# Designing a nanobody against a head-tail joining protein

The target is the head-tail joining protein from Phyllobacteriaceae.

Target sequence: MAKSPLDAMKAQIAKGFKGKLRKGMIRRMVPGTGVDDFGDPVGMVPADFSFEGIRESFDASWAASAGIPSTDVGILVLLGSTAVEPKQGDTVQIEGMWHQVRRVLDIDPAGASMRLQAYEVSAP

Starting nanobody, numbered sequentially: EVQLQASGGGFVQPGGSLRLSCAASGAIFRLAIMGWFRQAPGKEREFVSAIVRGFDDSHYYADSVKGRFTISRDNSKNTVYLQMNSLRAEDTATYYCAWDDLGSSSSEFRYWGQGTQVTVSS

Structure prediction before any mutation:
Amino acid sequence: MAKSPLDAMKAQIAKGFKGKLRKGMIRRMVPGTGVDDFGDPVGMVPADFSFEGIRESFDASWAASAGIPSTDVGILVLLGSTAVEPKQGDTVQIEGMWHQVRRVLDIDPAGASMRLQAYEVSAP
Amino acid sequence: EVQLQASGGGFVQPGGSLRLSCAASGAIFRLAIMGWFRQAPGKEREFVSAIVRGFDDSHYYADSVKGRFTISRDNSKNTVYLQMNSLRAEDTATYYCAWDDLGSSSSEFRYWGQGTQVTVSS
């Protein structure tokens, strides 16, 4: 079956994009199962969630006008590849480096992906 | 959100040339695809050309324009260009630029500009 030029283009771009995806980890601190004598929760433990995504630079013109720190990067997260939506407070490992999520910048209206602003930190 | 402004259209004789520009504002991310589409009166909008931004310089053309049109980009200005050479009467249309995120699952481009008219007549 012959594909339209647009369909052929989308397929080639999807293949190139898929080859750039990296596996990563989202870490969120959650309440542990322990309680004190009054039944109140004690302790926080890490919960780790795998994801696929891309670590990327911001658009230079936007970053300059928005005053984005030079140490900050973008992290694209494919939401279908993970059990959680990342948020401020999470740490994210991708490309062997841990990052503190500063904020969520964009959520695809169809819910396929989201983009984070984050900066590199020591391994938690 | 991305806003797109297409410009550079006009009237030209067959065999002539025009260069269209599409400036994007509000783009946060480097990774994107920018494309050109066209629509003649009474016809469906059709794909013309597209270029990938970020990973490489992958670019694409509809068969009807290969060898005559060249897409390029200037990332410092968030602008893409469509150099149209050897224009024919059949190239007469309103040309629209469009922007899409590379991570989008949508089959349609996410953002669209207003369009610029190209008229090729003798």
């Amino acid at each position: 079956m012959a594909k339209s030029p647009l369909d052929a283009m989308k397929a080639q771009i999807a293949k190139g994009f898929k080859g750039k995806l990296r596996k990563g980890m989202i870490r969120r601190m959650v309440p542990g199962t322990g309680v004190d004598d009054f039944g109140d929760p004690v302790g926080m433990v890490p919960a780790d969630f795998s994801f696929e995504g891309i670590r990327e630079s911001f658009d230079a013109s936007w970053a300059a006008s928005a005053g984005i720190p030079s140490t900050d990067v973008g992290i694209l997260v494919l939401l279908g590849s993970t059990a959680v939506e990342p948020k401020q407070g999470d740490t994210v490992q991708i490309e062997g480096m841990w990052h503190q999520v500063r904020r969520v910048l964009d959520i695809d209206p169809a819910g396929a992906s989201m983009r984070l602003q984050a900066y590199e930190v020591s391994a938690p | 959100e991305v806003q797109l402004q297409a410009s550079g259209g006009g009237f030209v004789q067959p065999g002539g040339s025009l260069r269209l520009s599409c400036a994007a504002s509000g783009a946060i991310f480097r990774l994107a695809i920018m494309g050109w589409f066209r629509q003649a009166p009474g016809k469906e909008r059709e794909f013309v050309s597209a270029i990938v931004r970020g990973f490489d310089d992958s670019h694409y053309y509809a068969d009807s324009v290969k060898g005559r049109f060249t897409i390029s980009r200037d990332n410092s200005k968030n602008t893409v260009y469509l150099q149209m050479n050897s224009l024919r009467a059949e190239d007469t249309a309103t040309y629209y630029c469009a922007w899409d995120d590379l991570g989008s699952s949508s089959s349609e481009f996410r953002y669209w500009g207003q369009g610029t008219q190209v008229t090729v007549s003798s």

All structures and binding outcomes here come from computed models of the complex, not from measurements.

## Leu102Phe

What happens when CDR3's Leu102 becomes phenylalanine? Predicted affinity decreases. The leucine rests against target Phe17, where a larger ring may not fit, but the candidate cannot be placed reliably enough to tell. The starting design remains the parent, the best design so far on which each candidate is built.

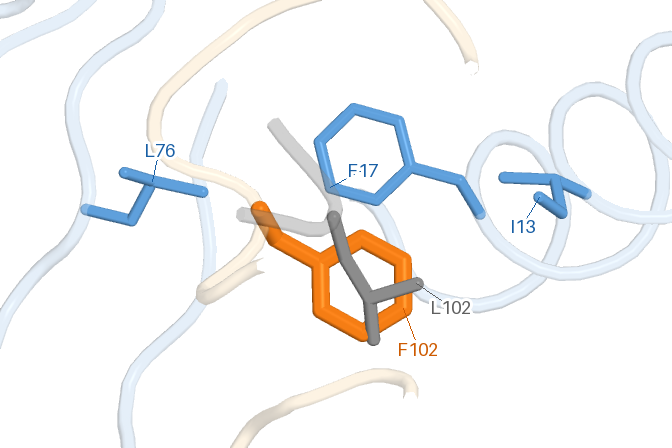
Leu102Phe, with the old side chain gray, the new one orange, and target Ile13, Phe17 and Leu76 blue. Only one of the repeated predictions is pictured each time, with dashes for its possible hydrogen bonds; some don't hold up in repeat predictions, and the text doesn't count them.

## Phe55Gly/Gly103Tyr

How does removing a ring from CDR2 and adding one to CDR3 fare? Phe55Gly/Gly103Tyr ranks worse. In the parent, Phe55 lies against target Phe17, Lys20 and Ile54, while binder Gly103 only grazes the surface. Lost packing or new crowding could be responsible, though the candidate's binding position is uncertain.

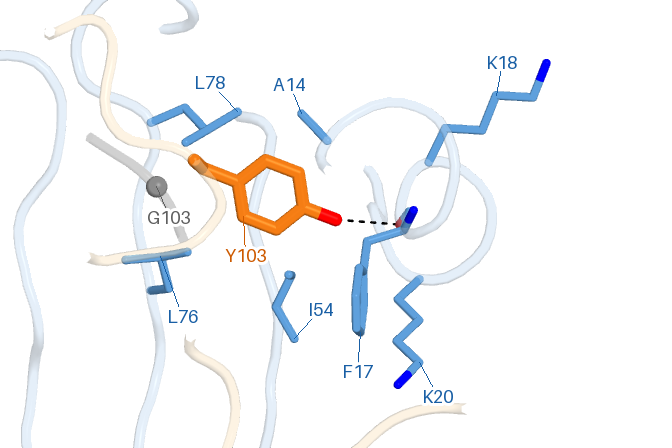
Gly103Tyr, with target residues including Phe17, Lys20 and Ile54.

## Asp101Glu/Ser105Gly

What do a longer acid and a glycine do in CDR3? Asp101Glu/Ser105Gly is predicted to boost binding and becomes the parent. Like the aspartate, Glu101 forms a salt bridge with target Arg115 and sits near the negative target Asp106. Binder Ser105 only brushes the target, whereas Gly105 makes a backbone hydrogen bond to target Asp108. That bond may explain the gain, but neither substitution is tested alone.

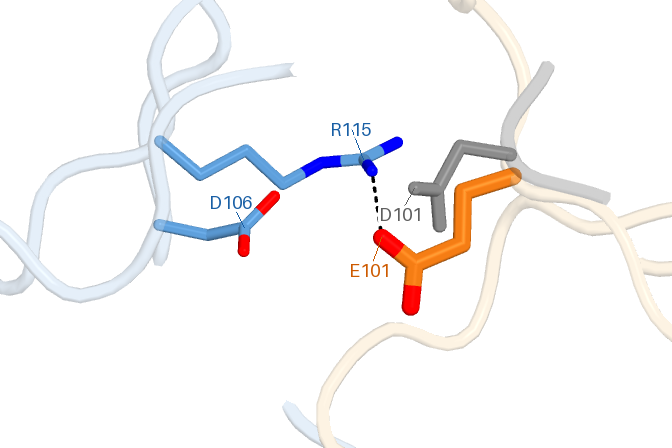
Asp101Glu beside target Asp106 and Arg115.

## Phe29Tyr/Ile33Pro

How does CDR1 respond to Phe29Tyr/Ile33Pro? The candidate is a far poorer predicted binder, with no dependable placement on the target. The parent's Phe29 contacts target Glu56, Phe58, Leu105 and Arg115, and its Ile33 contacts target Ile13. Proline may distort the backbone, or the added hydroxyl may be hard to bury; the effects cannot be separated.

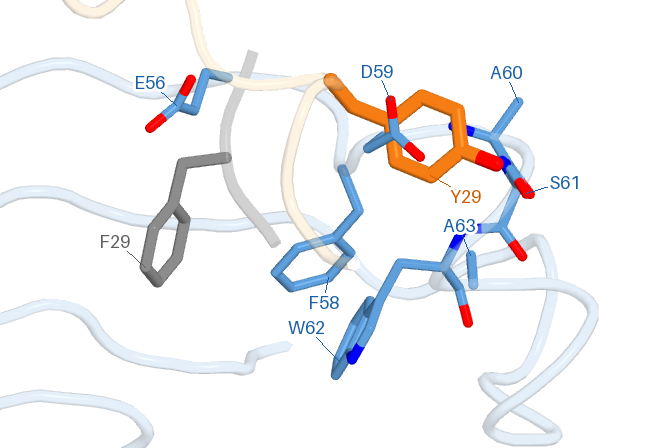
Phe29Tyr laid onto the parent's pose, with target residues including Glu56, Phe58 and Trp62.

## Ala27Met

What if Ala27 in CDR1 grows into methionine? Predicted affinity increases, and Met27 is carried forward. Alanine hardly reaches target Asp59 and Trp62, while methionine settles against target Trp62 and Leu105, probably burying more nonpolar surface.

Its neighbors adjust too. Binder Ile28 gives up contacts with target Phe58 and Trp62 and trades its backbone hydrogen bond with target Asp59 for packing there. Binder Arg30 gains a hydrogen bond to target Ser57.

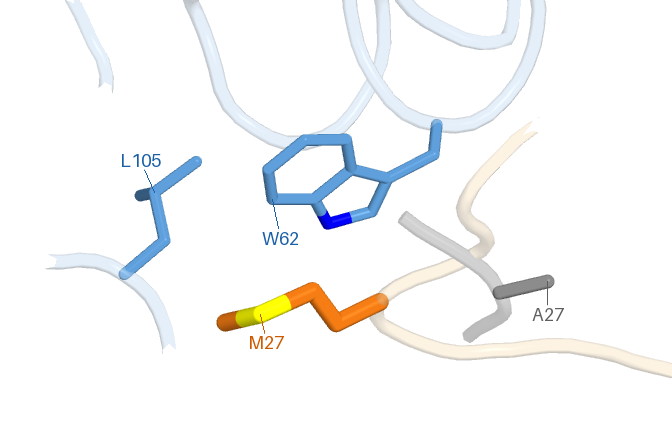
Ala27Met beside target Trp62 and Leu105.

## Arg110Lys

What follows from exchanging one positive CDR3 residue for another? Arg110Lys comes out far behind in the prediction. Both side chains form a salt bridge with target Asp106 and lean on target Pro109, so the contacts do not explain the loss.

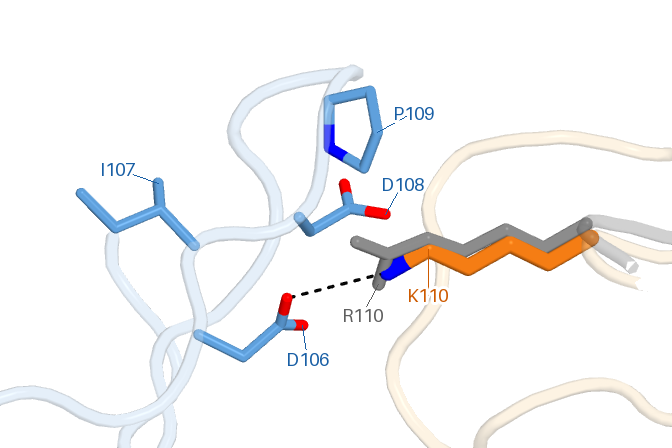
Arg110Lys with target Asp106, Ile107, Asp108 and Pro109.

## Gly26Leu/Phe55Ile

Where does Gly26Leu/Phe55Ile, with aliphatic side chains in CDR1 and CDR2, stand? It ranks much worse. Binder Gly26 skims target Trp62, and leucine finds no lasting contact. Binder Phe55 spans target Gly16, Phe17 and Lys20, but isoleucine keeps only Phe17. The binder also loses Ile28's packing on target Asp59 and Leu31's backbone hydrogen bond to target Glu56. Either substitution could contribute.

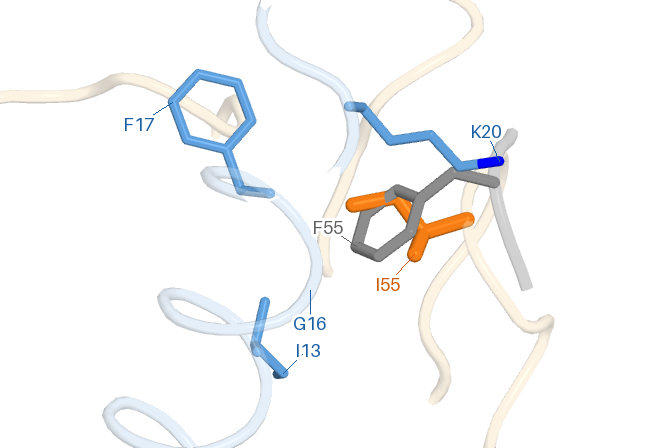
Phe55Ile with target Ile13, Gly16, Phe17 and Lys20.

## Val52Trp/Ser107Gln

What does extra bulk in CDR2 and CDR3 bring? Val52Trp/Ser107Gln is predicted to diminish binding. Tryptophan meets target Ile13 just as valine does, and Gln107 turns serine's glancing contact with target Lys10 into a backbone hydrogen bond. However, binder Ala50, Phe55 and Asn78 lose their respective contacts with target Met9, Gly16 and Asp59, suggesting that the bulk displaces other parts of the interface.

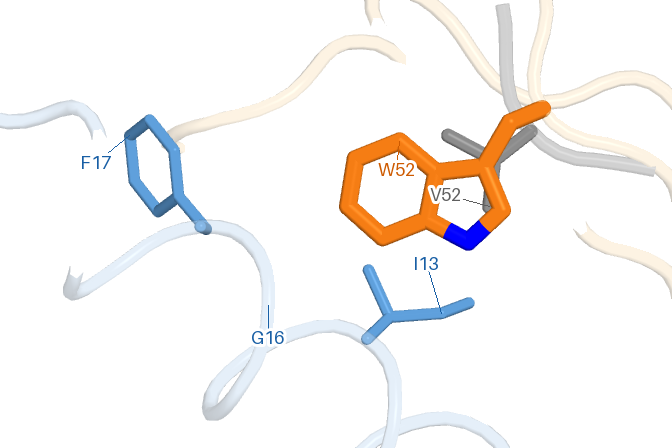
Val52Trp with target Ile13, Gly16 and Phe17.

## Leu31Ala

What if CDR1's Leu31 is trimmed to alanine? The result is a poorer predicted binder. Leucine nestles against target Ile54 and Glu56, with backbone hydrogen bonds to target Glu56 and Arg115. Alanine retains only a faint touch on Glu56, and the loop's contacts shift, with binder Met27 leaving target Trp62. The leucine appears to anchor this loop.

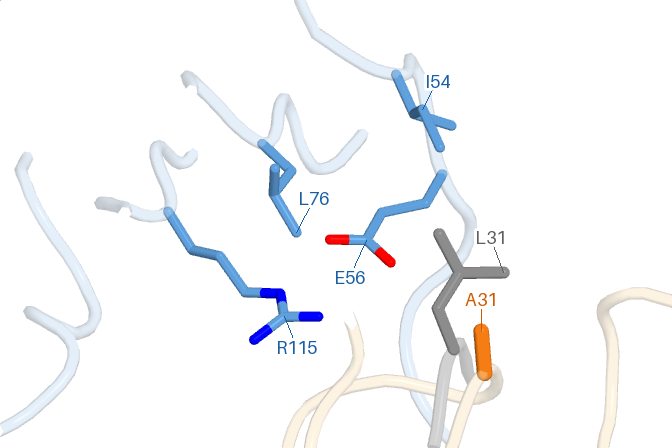
Leu31Ala with target Ile54, Glu56, Leu76 and Arg115.

## Phe29Val

How does valine compare with Phe29 in CDR1? Predicted affinity decreases sharply. In the current parent, the ring lies against target Leu105, Asp106 and Arg115, while valine reaches target Glu56 and Arg115. Binder Arg30 loses its hydrogen bond to target Ser57, and binder Leu31 loses both backbone bonds. A restored backbone bond between binder Ile28 and target Asp59 apparently cannot compensate.

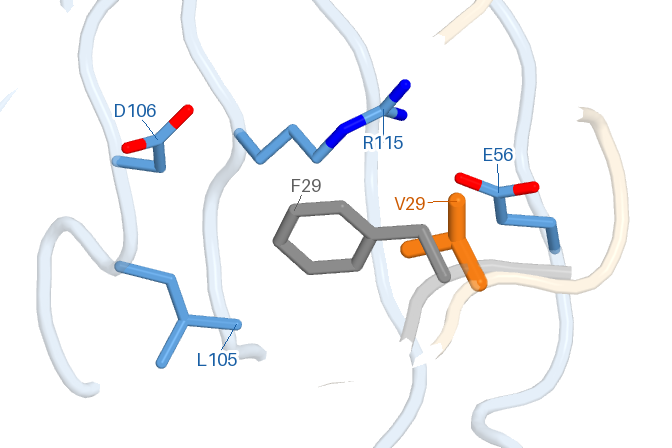
Phe29Val with target Glu56, Leu105, Asp106 and Arg115.

## Met27Lys/Phe29Trp

What about a charge and a larger ring in CDR1? Met27Lys/Phe29Trp comes out behind in the prediction. Lysine preserves methionine's contacts with target Trp62 and Leu105 and adds a hydrogen bond to the latter's backbone. Tryptophan keeps target Leu105 and Arg115 but exchanges Asp106 for Phe58. With so much retained, the contacts offer no clear cause.

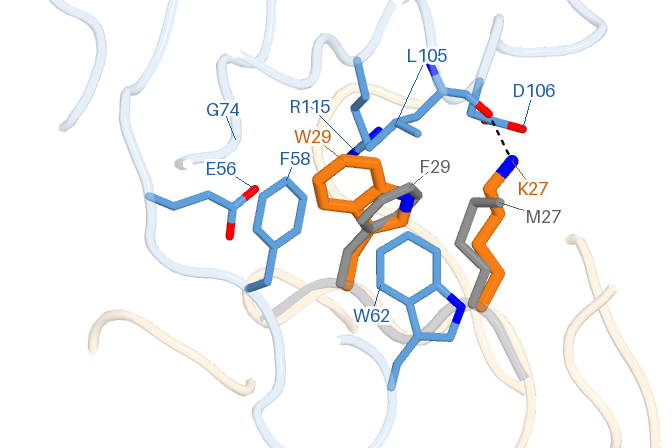
Met27Lys/Phe29Trp with target residues including Phe58, Trp62, Leu105 and Arg115.

## Phe29Met

How does a flexible methionine fare in place of binder Phe29? It ranks far worse. Methionine stays on target Arg115 but swaps target Leu105 and Asp106 for Glu56 and Phe58. The hydrogen bonds from binder Arg30 to target Ser57 and from binder Leu31 to target Arg115 disappear, so the ring may help position its neighbors.

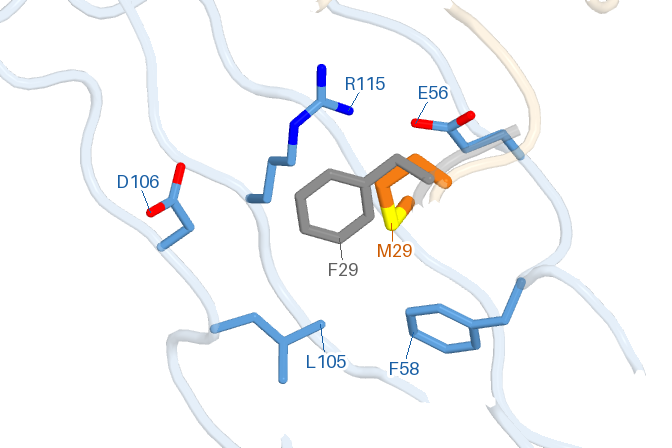
Phe29Met with target Glu56, Phe58, Leu105, Asp106 and Arg115.

## Phe29Ile

What does a branched isoleucine do at the same site? Phe29Ile is predicted to diminish binding greatly. Of the ring's target partners, only Arg115 remains, and the same two neighboring hydrogen bonds vanish. Binder Met27 gains contact with target Asp106, while binder Glu101 ends up near the like-charged target Asp108. Hydrophobicity alone seems insufficient at position 29.

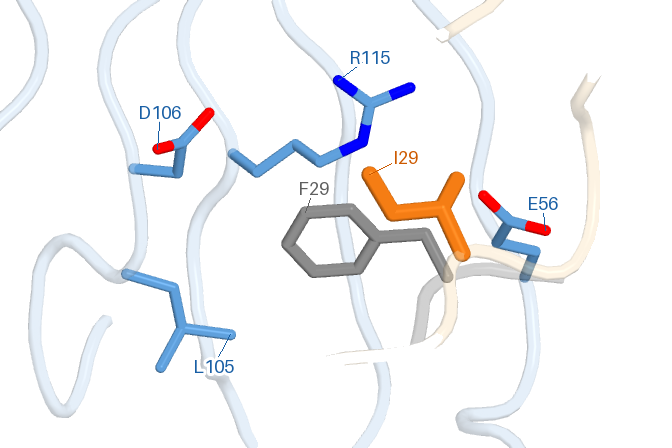
Phe29Ile with target Glu56, Leu105, Asp106 and Arg115.

## Leu31Val

What happens when valine replaces Leu31 in CDR1? The candidate is a much poorer predicted binder. Valine touches target Phe17 instead of Ile54 and Glu56 and lacks leucine's backbone hydrogen bonds. Other losses include the salt bridge from binder Arg53 to target Asp59. Since the smaller alanine costs less, branching next to the backbone may matter as well as reach.

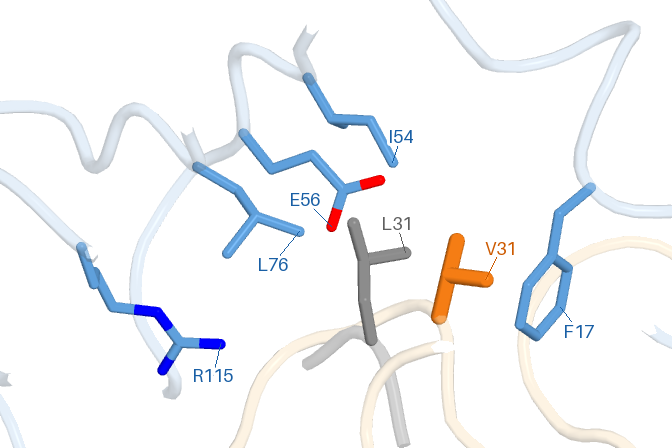
Leu31Val with target Phe17, Ile54, Glu56, Leu76 and Arg115.

## Phe55Ser

How does a small polar residue fare in CDR2? With Phe55Ser, predicted affinity decreases steeply. The ring covers Gly16, Phe17 and Lys20 on the target's helical surface, whereas serine scarcely reaches Lys20. Binder Arg30 also loses target Ser57 and Phe58, and binder Leu31 loses its bond to target Arg115. The broad ring may therefore steady the interface beyond its own patch.

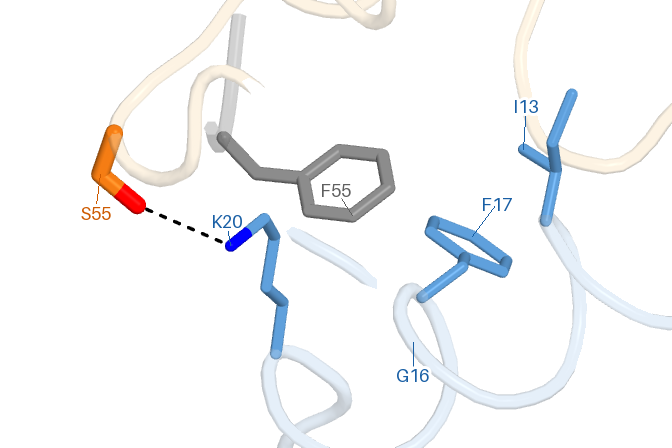
Phe55Ser with target Ile13, Gly16, Phe17 and Lys20.

## Glu101Leu

What if CDR3's Glu101 becomes an uncharged leucine? Glu101Leu comes out ahead in the prediction and is kept. In the current parent, the glutamate sits near target Asp106 and no longer has its salt bridge to target Arg115. Leucine packs against that arginine and probably relieves repulsion between the acids. Elsewhere, binder Phe47 gains contact with target Leu6, and binder Leu31 loses its backbone bond to target Glu56.

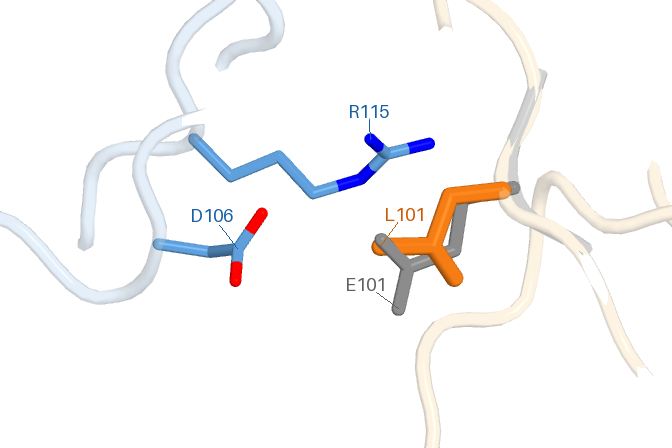
Glu101Leu beside target Asp106 and Arg115.

## What this target wants from a binder

The best design carries Ala27Met/Asp101Leu/Ser105Gly. It ranks far better than the start, and its interface is predicted with confidence.

Final sequence: EVQLQASGGGFVQPGGSLRLSCAASGMIFRLAIMGWFRQAPGKEREFVSAIVRGFDDSHYYADSVKGRFTISRDNSKNTVYLQMNSLRAEDTATYYCAWDLLGSGSSEFRYWGQGTQVTVSS

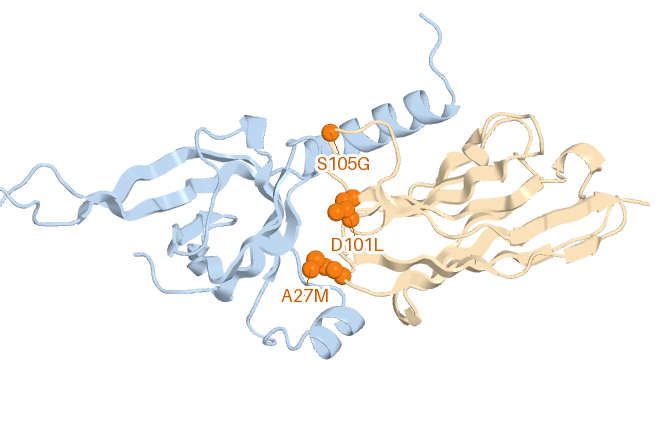
The final complex, with the target pale blue, the binder pale orange and side chains that differ from the start as orange spheres.

In CDR1, the predictions favor a long nonpolar Met27 against target Trp62, Phe29 against target Leu105, Asp106 and Arg115, and Leu31 against target Ile54 and Glu56. In CDR2, they favor the aromatic Phe55 across target Gly16, Phe17 and Lys20.

In CDR3, they prefer leucine to glutamate at 101, and retain Leu102 on target Phe17 and Arg110 opposite target Asp106. Binder Gly105 bonds to target Asp108, although its own contribution is not isolated. The framework's Phe37, Phe47 and Tyr60, with CDR3's Phe109, cover the target helix around Leu6, Met9 and Ile13, but no candidate tests them.

The predictions argue against aliphatic replacements for binder Phe29, smaller residues at 31 or 55, phenylalanine at 102 and the combined bulk of Val52Trp/Ser107Gln. Even a substitution that preserves charge and contacts, such as Arg110Lys, can carry a large predicted cost.